The target was a C2 domain-containing protein from an even-toed hoofed mammal (Artiodactyla), and the sequence used may represent just one of its domains. The site was a greasy patch of beta strands, bordered by loops carrying prolines and charged side chains.

Target sequence: MELERKRRGEKFADKKPKVQLAISYKDAKLTILVKHMKNIHLPDGSAPSAHVEFYLLPYPSEARRRKTKSVPKCTDPTYNEIVVYDEVTELQGHVLMLIVKSKTTFVGAINIQLCSVTLNEEKWYPLGNSII

The binder was a 114-residue nanobody, which began as: DVQLQESGGGLVQAGGSLRLSCAASGSILRKIEVGWWRQAPGKEREFVARILLKTNIRLADSVKGRFTISIDSAENTLALQMNRLKPEDTAVYYCFAWNLRDYWGQGTQVTVSS

Predicted complex (target, then binder):
Amino acid sequence: MELERKRRGEKFADKKPKVQLAISYKDAKLTILVKHMKNIHLPDGSAPSAHVEFYLLPYPSEARRRKTKSVPKCTDPTYNEIVVYDEVTELQGHVLMLIVKSKTTFVGAINIQLCSVTLNEEKWYPLGNSII
Amino acid sequence: DVQLQESGGGLVQAGGSLRLSCAASGSILRKIEVGWWRQAPGKEREFVARILLKTNIRLADSVKGRFTISIDSAENTLALQMNRLKPEDTAVYYCFAWNLRDYWGQGTQVTVSS
Repeated sequence: MELERKRRGEKFADKKPKVQLAISYKDAKLTILVKHMKNIHLPDGSAPSAHVEFYLLPYPSEARRRKTKSVPKCTDPTYNEIVVYDEVTELQGHVLMLIVKSKTTFVGAINIQLCSVTLNEEKWYPLGNSII
Repeated sequence: DVQLQESGGGLVQAGGSLRLSCAASGSILRKIEVGWWRQAPGKEREFVARILLKTNIRLADSVKGRFTISIDSAENTLALQMNRLKPEDTAVYYCFAWNLRDYWGQGTQVTVSS
């Protein structure tokens, strides 16, 4: 029982919802490559038709938002999209909010402190259950 | 919908102090960004101070050391304490909140006489 629960624990950890990004910063331009997501589900456990919304903080509020295409009914979607923020003169004090939605339904989120990111590296980020 | 209402504006002599308050119809602590902007006659609206994610505070360079931004959770208000006021601080001050949408107050006039 304990060994089987431990193996299921590893399997569930591999099943945690996550998103793969590569973040670049050069010449006051912040670039996010959105590659893949894994193990994303609607609250009822079904496959979402998910898109990703980005908000940069601080940034002019009217220009803060970026979003990807939607991938229909897929728990492991692929995007391979780039979103760009110009005139980002420093990373210190900046947070990139990432919110996954299926239409209007919340799926998952993560807030990324940009000063602590390893730039130019593809990395999987865990998705949490709330925006704040 | 979030509704924001400023109070505390008025006329004050240079070197004086004022405290602005902004009441919100929803919980101020649940807003991702709250802050203050101002607009002097004939000028564009400019940033004064903000709080991001409850704890990340920034002030405009022109007000650092003189202004303090805070949240009063018991009163559900955002405050701007303005000390050592200068005539250049004369403006309409707007409360601002962002929770994936912009919310603006109607503004309160602050006039600093020399």

Residues are numbered sequentially along each chain, not by an antibody scheme. The structures were computed, and every effect on binding is a judgment from the predicted interface, not a measurement.

Initially, the nanobody's Ile32 (in the CDR1 loop), Leu52 and Leu53 (CDR2), and Trp98 and Leu100 (CDR3) covered the patch. Its Glu33, Arg58 and Asp102 made polar contacts around the rim. Each design was built on the best so far, the baseline, and compared with it.

## Design 1: position 33

Changing glutamate 33 to isoleucine gave what was expected to be a weaker binder. Glu33 had formed a salt bridge with the target's Arg64, which a hydrocarbon side chain cannot do. The mutant could not be placed reliably on the target, and the starting design stayed the baseline.

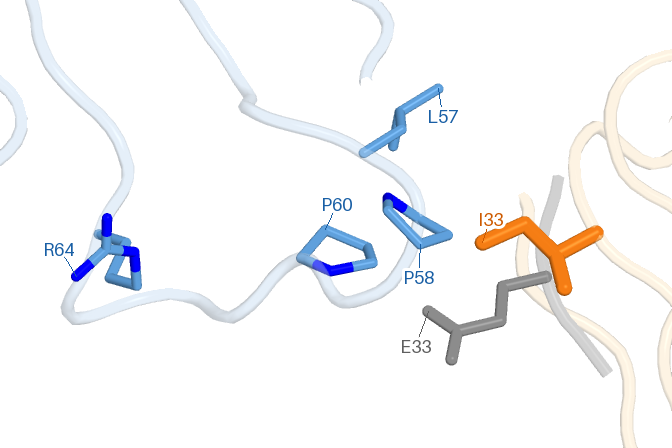
Glutamate 33 to isoleucine near the target's Leu57, Pro58, Pro60 and Arg64, with the old side chain gray, the new one orange and target residues blue. Dashes in these pictures mark polar contacts in a single prediction; only those that persist from model to model count as bonds in the text.

## Design 2: position 53

With leucine 53 mutated to tryptophan, the nanobody was expected to bind more weakly. Leu53 had rested against the target's Val95. The mutant's position was uncertain, but the large, rigid ring may have been too bulky there. Leucine stayed.

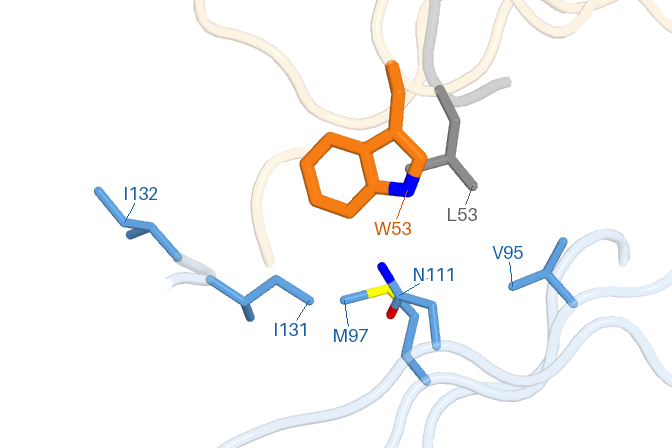
Leucine 53 to tryptophan, with the target's Val95, Met97, Asn111, Ile131 and Ile132.

## Design 3: position 99

Asparagine 99 to arginine, in CDR3, produced a predicted stronger binder. Asn99 had made no consistent contact, whereas arginine reached the target's Ile131, probably helped by its long hydrocarbon stem. The neighboring Trp98 also picked up the target's Met97. This became the baseline.

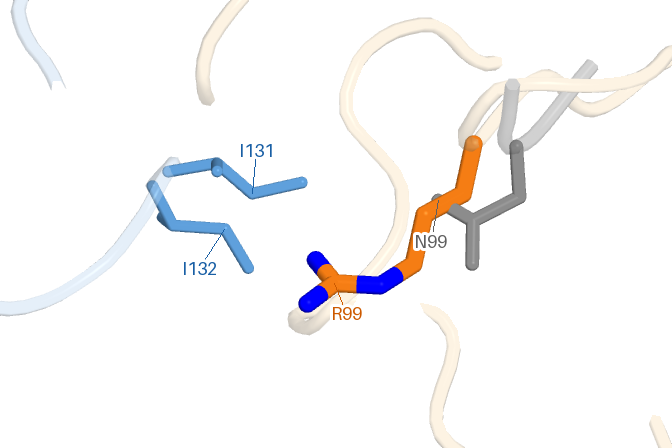
Asparagine 99 to arginine beside the target's Ile131 and Ile132.

## Design 4: position 33

On the new baseline, glutamate 33 to isoleucine was expected to weaken binding. Here Glu33 had been modelled against the target's Pro58 and Tyr59, hydrogen bonding to the Tyr59 backbone. Isoleucine touched Pro58 and Pro60 but could not make that bond. The binder's Ile32 gained the target's Leu57, and Trp98 gained its Pro60, yet this apparently did not compensate. Glutamate remained.

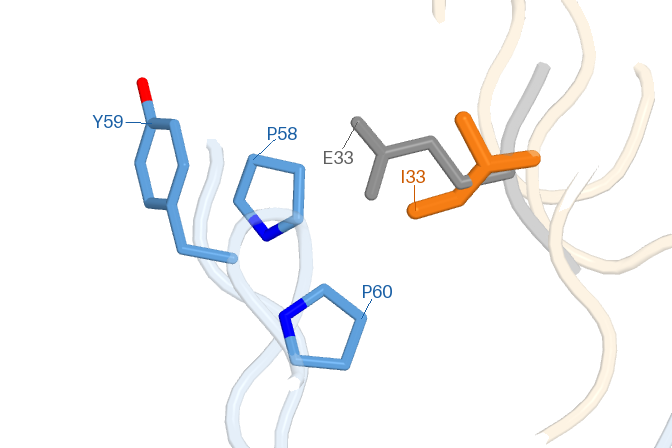
Glutamate 33 to isoleucine alongside the target's Pro58, Tyr59 and Pro60.

## Design 5: position 33

Glutamate 33 to valine was expected to make a much weaker binder. Valine is short and nonpolar, with no way to replace the side-chain hydrogen bond to the target's Tyr59 backbone. No dependable binding arrangement emerged, and the mutation was dropped.

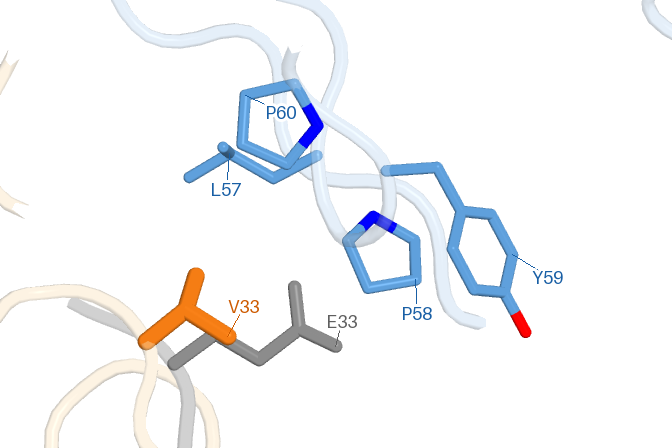
Glutamate 33 to valine, with the target's Leu57, Pro58, Tyr59 and Pro60.

## Design 6: positions 33 and 52

Combining glutamate 33 to aspartate with leucine 52 to valine also gave a much weaker predicted binder. Each side chain lost a carbon, perhaps leaving aspartate short of the target's Tyr59 and valine less snug against its Leu57. With the complex uncertain and both changes made together, neither could be blamed alone. Both were discarded.

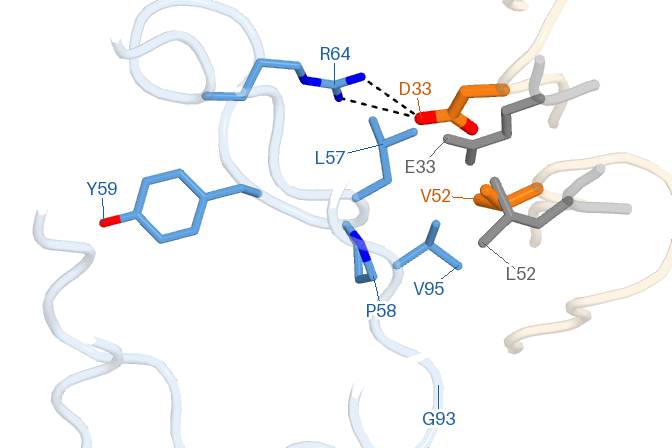
Glutamate 33 to aspartate and leucine 52 to valine, with the target's Leu57, Pro58, Tyr59, Arg64, Gly93 and Val95.

## Design 7: positions 52 and 54

Leucine 52 to isoleucine, together with lysine 54 to arginine, yielded what was expected to be a stronger binder. Ile52 kept leucine's contact with the target's Leu57 and added Pro58, while Arg54, like the lysine, only grazed the target's Ile132. The binder's Asn56 gained a hydrogen bond to the target's Gly93 backbone. Better packing at 52 was plausible, but the mutations were not separated. Both entered the baseline.

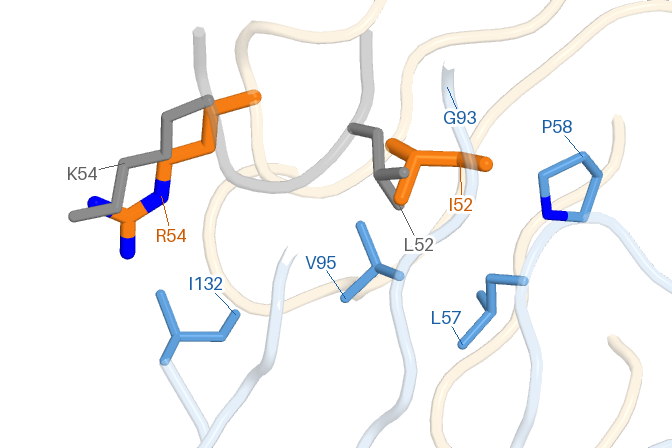
Leucine 52 to isoleucine and lysine 54 to arginine, with the target's Leu57, Pro58, Gly93, Val95 and Ile132.

## Design 8: position 33

A much weaker binder was predicted for glutamate 33 to tyrosine. In this baseline, Glu33 was again paired with the target's Arg64. Tyrosine lay against the target's Pro58 instead, and the binder's Arg99 and Leu100 gained contact with the target's Ile131. The extra packing seemed a poor trade for the salt bridge, and glutamate was kept.

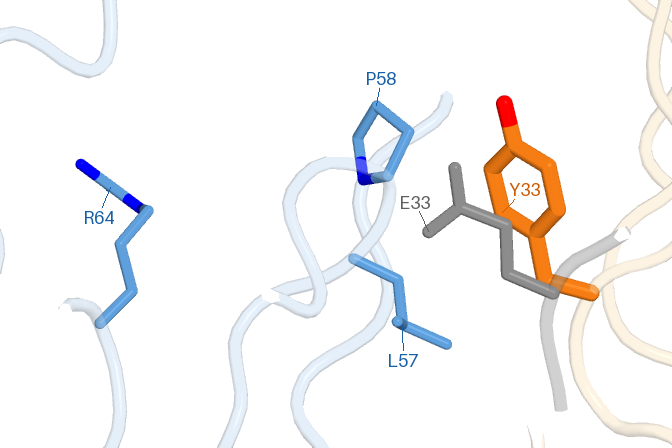
Glutamate 33 to tyrosine near the target's Leu57, Pro58 and Arg64.

## Design 9: position 53

Mutating leucine 53 to glycine was expected to leave a far weaker binder. Leu53 had been touching the target's Val95 and Asn111, and the mutant could not be positioned with confidence. Glycine removes the side chain and loosens the backbone. Taken with the tryptophan result, this suggested a spot suited to a medium-sized side chain, so leucine stayed.

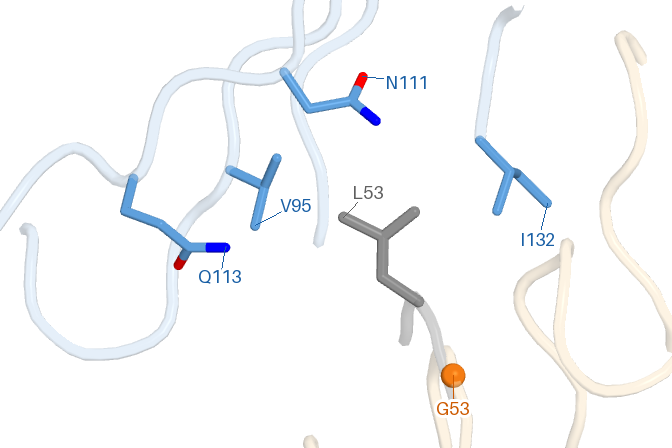
Leucine 53 to glycine, laid onto the earlier design's pose, with the target's Val95, Asn111, Gln113 and Ile132.

## Design 10: position 32

Isoleucine 32 to leucine left predicted binding about the same. Both side chains touched the target's Met97 and Ile132, but leucine exchanged Leu57 for Ile131, and the binder's Ile52 added the target's Val95. One hydrophobic arrangement seemed about as good as the other, and the baseline was unchanged.

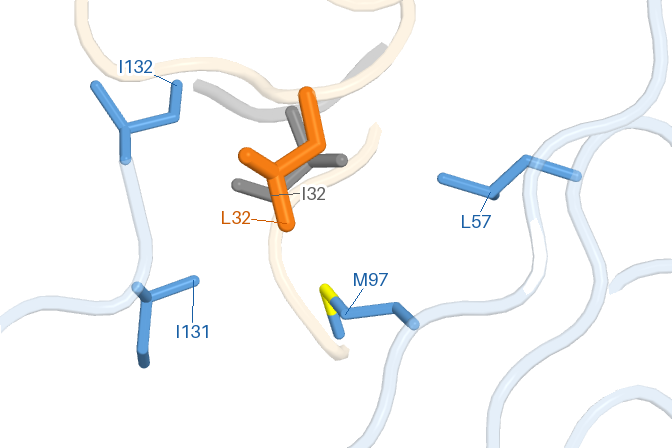
Isoleucine 32 to leucine among the target's Leu57, Met97, Ile131 and Ile132.

## Design 11: position 98

Replacing tryptophan 98 with leucine made for a much weaker expected binder. Trp98 had spanned the target's Tyr55, Leu57, Arg64 and Met97. Leucine is greasy too, but probably could not cover what the broad double ring had. The mutant found no reliable placement and was set aside.

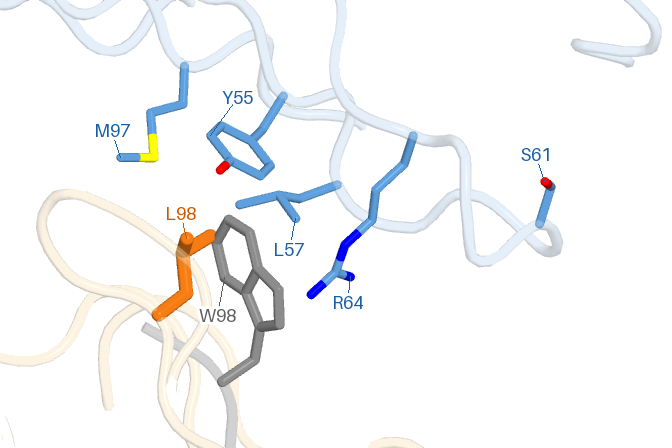
Tryptophan 98 to leucine, with the target's Tyr55, Leu57, Ser61, Arg64 and Met97.

## Design 12: position 32

The design carrying isoleucine 32 to valine was expected to be a stronger binder. Valine, which has the same branching but is a carbon shorter, touched the same target residues: Leu57, Met97 and Ile132. The contacts therefore did not explain the gain. Val32 joined the baseline.

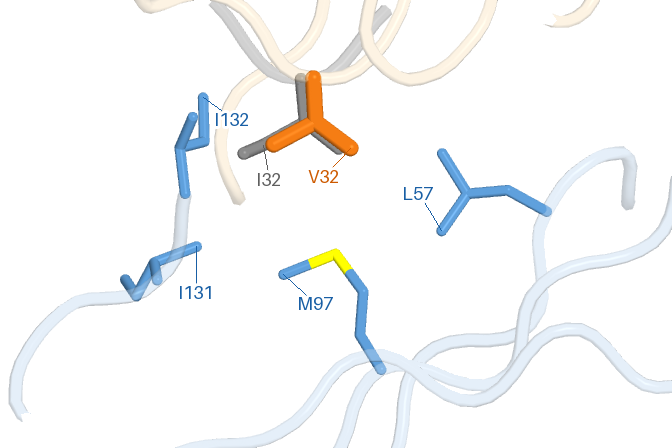
Isoleucine 32 to valine among the target's Leu57, Met97, Ile131 and Ile132.

## Design 13: position 102

Aspartate 102 to phenylalanine, in CDR3, was expected to give a far weaker binder. The hydrogen bond to the target's Ser61 gave way to a ring lying against its Pro60. The binder's Trp98 and Leu100 gained the target's Pro60 and Ile131, respectively, but both Glu33 and Trp98 lost hold of the target's Arg64. Asp102 may have helped keep this polar edge in register, and it was retained.

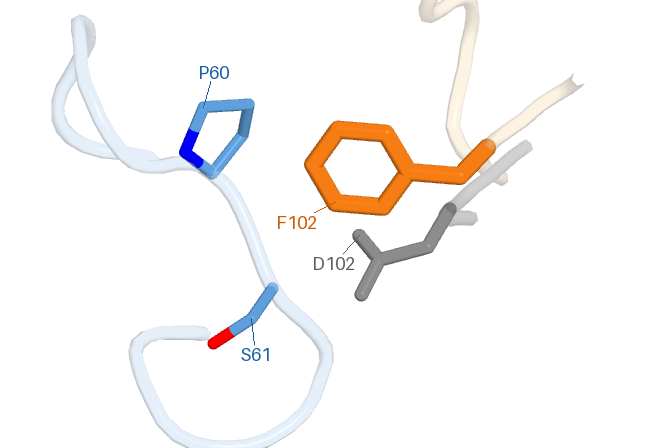
Aspartate 102 to phenylalanine beside the target's Pro60 and Ser61.

## Design 14: position 33

In this background, glutamate 33 to isoleucine gave a much weaker predicted binder. Isoleucine met the target's Pro60 rather than pairing with Arg64, and the nanobody shifted. Its Val32 gained the target's Ile131, but Leu53 left the target's Val95, Trp98 left Arg64, and Arg58 lost its salt bridge to the target's Glu90. Glu33 stayed, apparently helping to orient the whole binder.

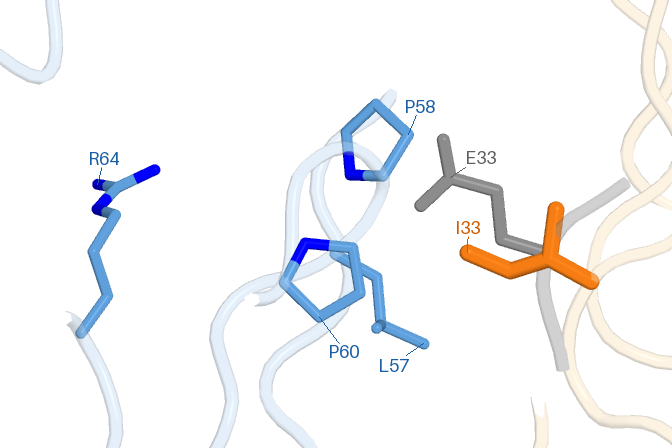
Glutamate 33 to isoleucine near the target's Leu57, Pro58, Pro60 and Arg64.

## Design 15: position 52

Shortening isoleucine 52 to valine was expected to produce a weaker binder. Valine still touched the target's Leu57 but no longer reached Pro58. The same trim that had been favored at position 32 here cost a contact, which likely explained the decline. Isoleucine was kept.

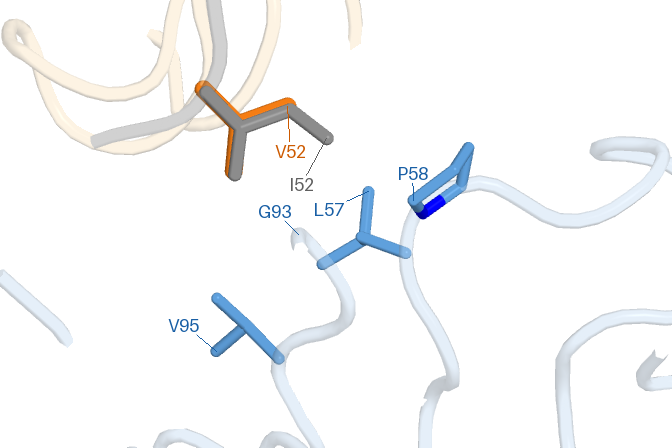
Isoleucine 52 to valine, with the target's Leu57, Pro58, Gly93 and Val95.

## Design 16: position 98

With tryptophan 98 changed to phenylalanine, the expectation was a far weaker binder. The mutant's placement was unreliable, but a single ring may have been too small to span the target's Tyr55, Leu57, Arg64 and Met97. Being aromatic did not seem sufficient, and tryptophan remained.

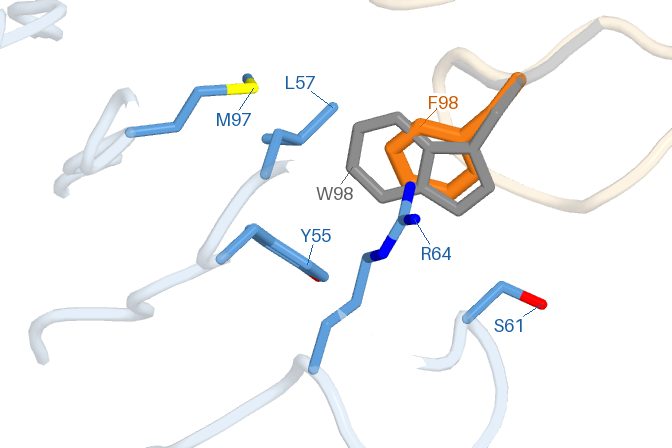
Tryptophan 98 to phenylalanine, laid onto the earlier design's pose, with the target's Tyr55, Leu57, Ser61, Arg64 and Met97.

## Design 17: position 98

Tryptophan 98 to tyrosine was likewise expected to be a much weaker binder. Tyrosine kept the target's Tyr55 and hydrogen bonded to its Glu53 and Lys101, but left Leu57, Arg64 and Met97 as the nanobody moved. The binder's Leu53 took over the target's Ile132 from Val32, while Glu33 lost its salt bridge and Asp102 its hydrogen bond. The new bonds apparently could not replace the original fit, and the baseline stood.

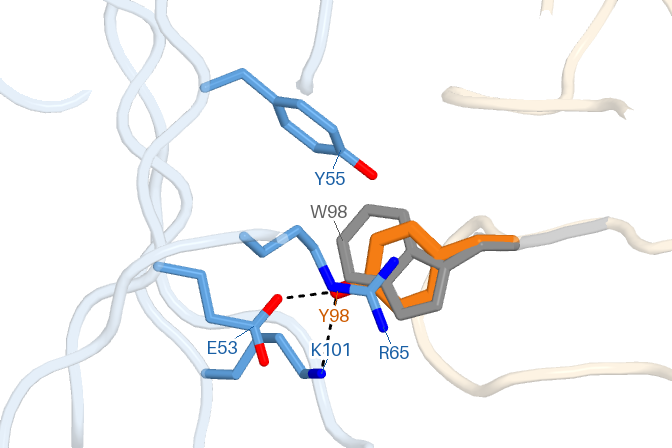
Tryptophan 98 to tyrosine, with the old binder laid onto the new pose, near the target's Glu53, Tyr55, Arg65 and Lys101.

## What the target wants from a binder

Design 12 was the best overall, carrying Val32, Ile52, Arg54 and Arg99. It had a confidently modelled interface and was expected to be a much stronger binder than the starting nanobody.

Final sequence: DVQLQESGGGLVQAGGSLRLSCAASGSILRKVEVGWWRQAPGKEREFVARIILRTNIRLADSVKGRFTISIDSAENTLALQMNRLKPEDTAVYYCFAWRLRDYWGQGTQVTVSS

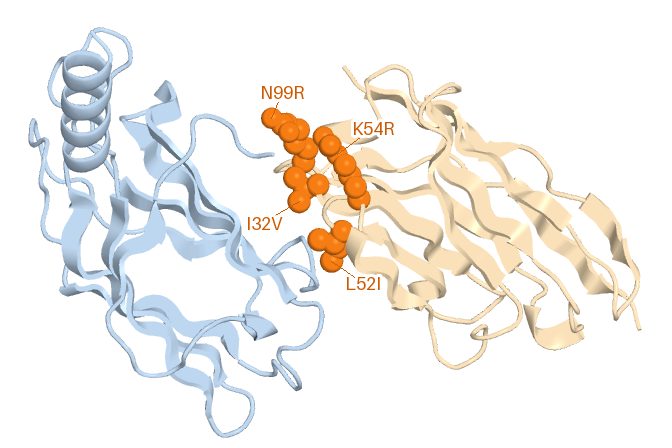
The final complex, with the target pale blue, the binder pale orange and side chains that differ from the start as orange spheres.

The predictions favored a closely fitted hydrophobic center. The binder needed tryptophan at 98 across the target's Tyr55, Leu57, Arg64 and Met97. Around it, they preferred a small valine at 32, isoleucine at 52 reaching the target's Leu57 and Pro58, leucine at 53 on its Val95, and a long arginine at 99 extending to its Ile131.

At the rim, they favored the binder's Glu33 facing the target's Arg64 and Asp102 facing its Ser61. The binder's Arg50, Arg58 and Leu100 also contacted the target, at Pro58, Glu90 and the Tyr55 and Ile99 pair respectively, but were never varied.

The changes to avoid, by these predictions, were shrinking the side chain at 98 or 52, going very large or very small at 53, and swapping the rim's acidic residues for greasy ones, even when that created new contacts.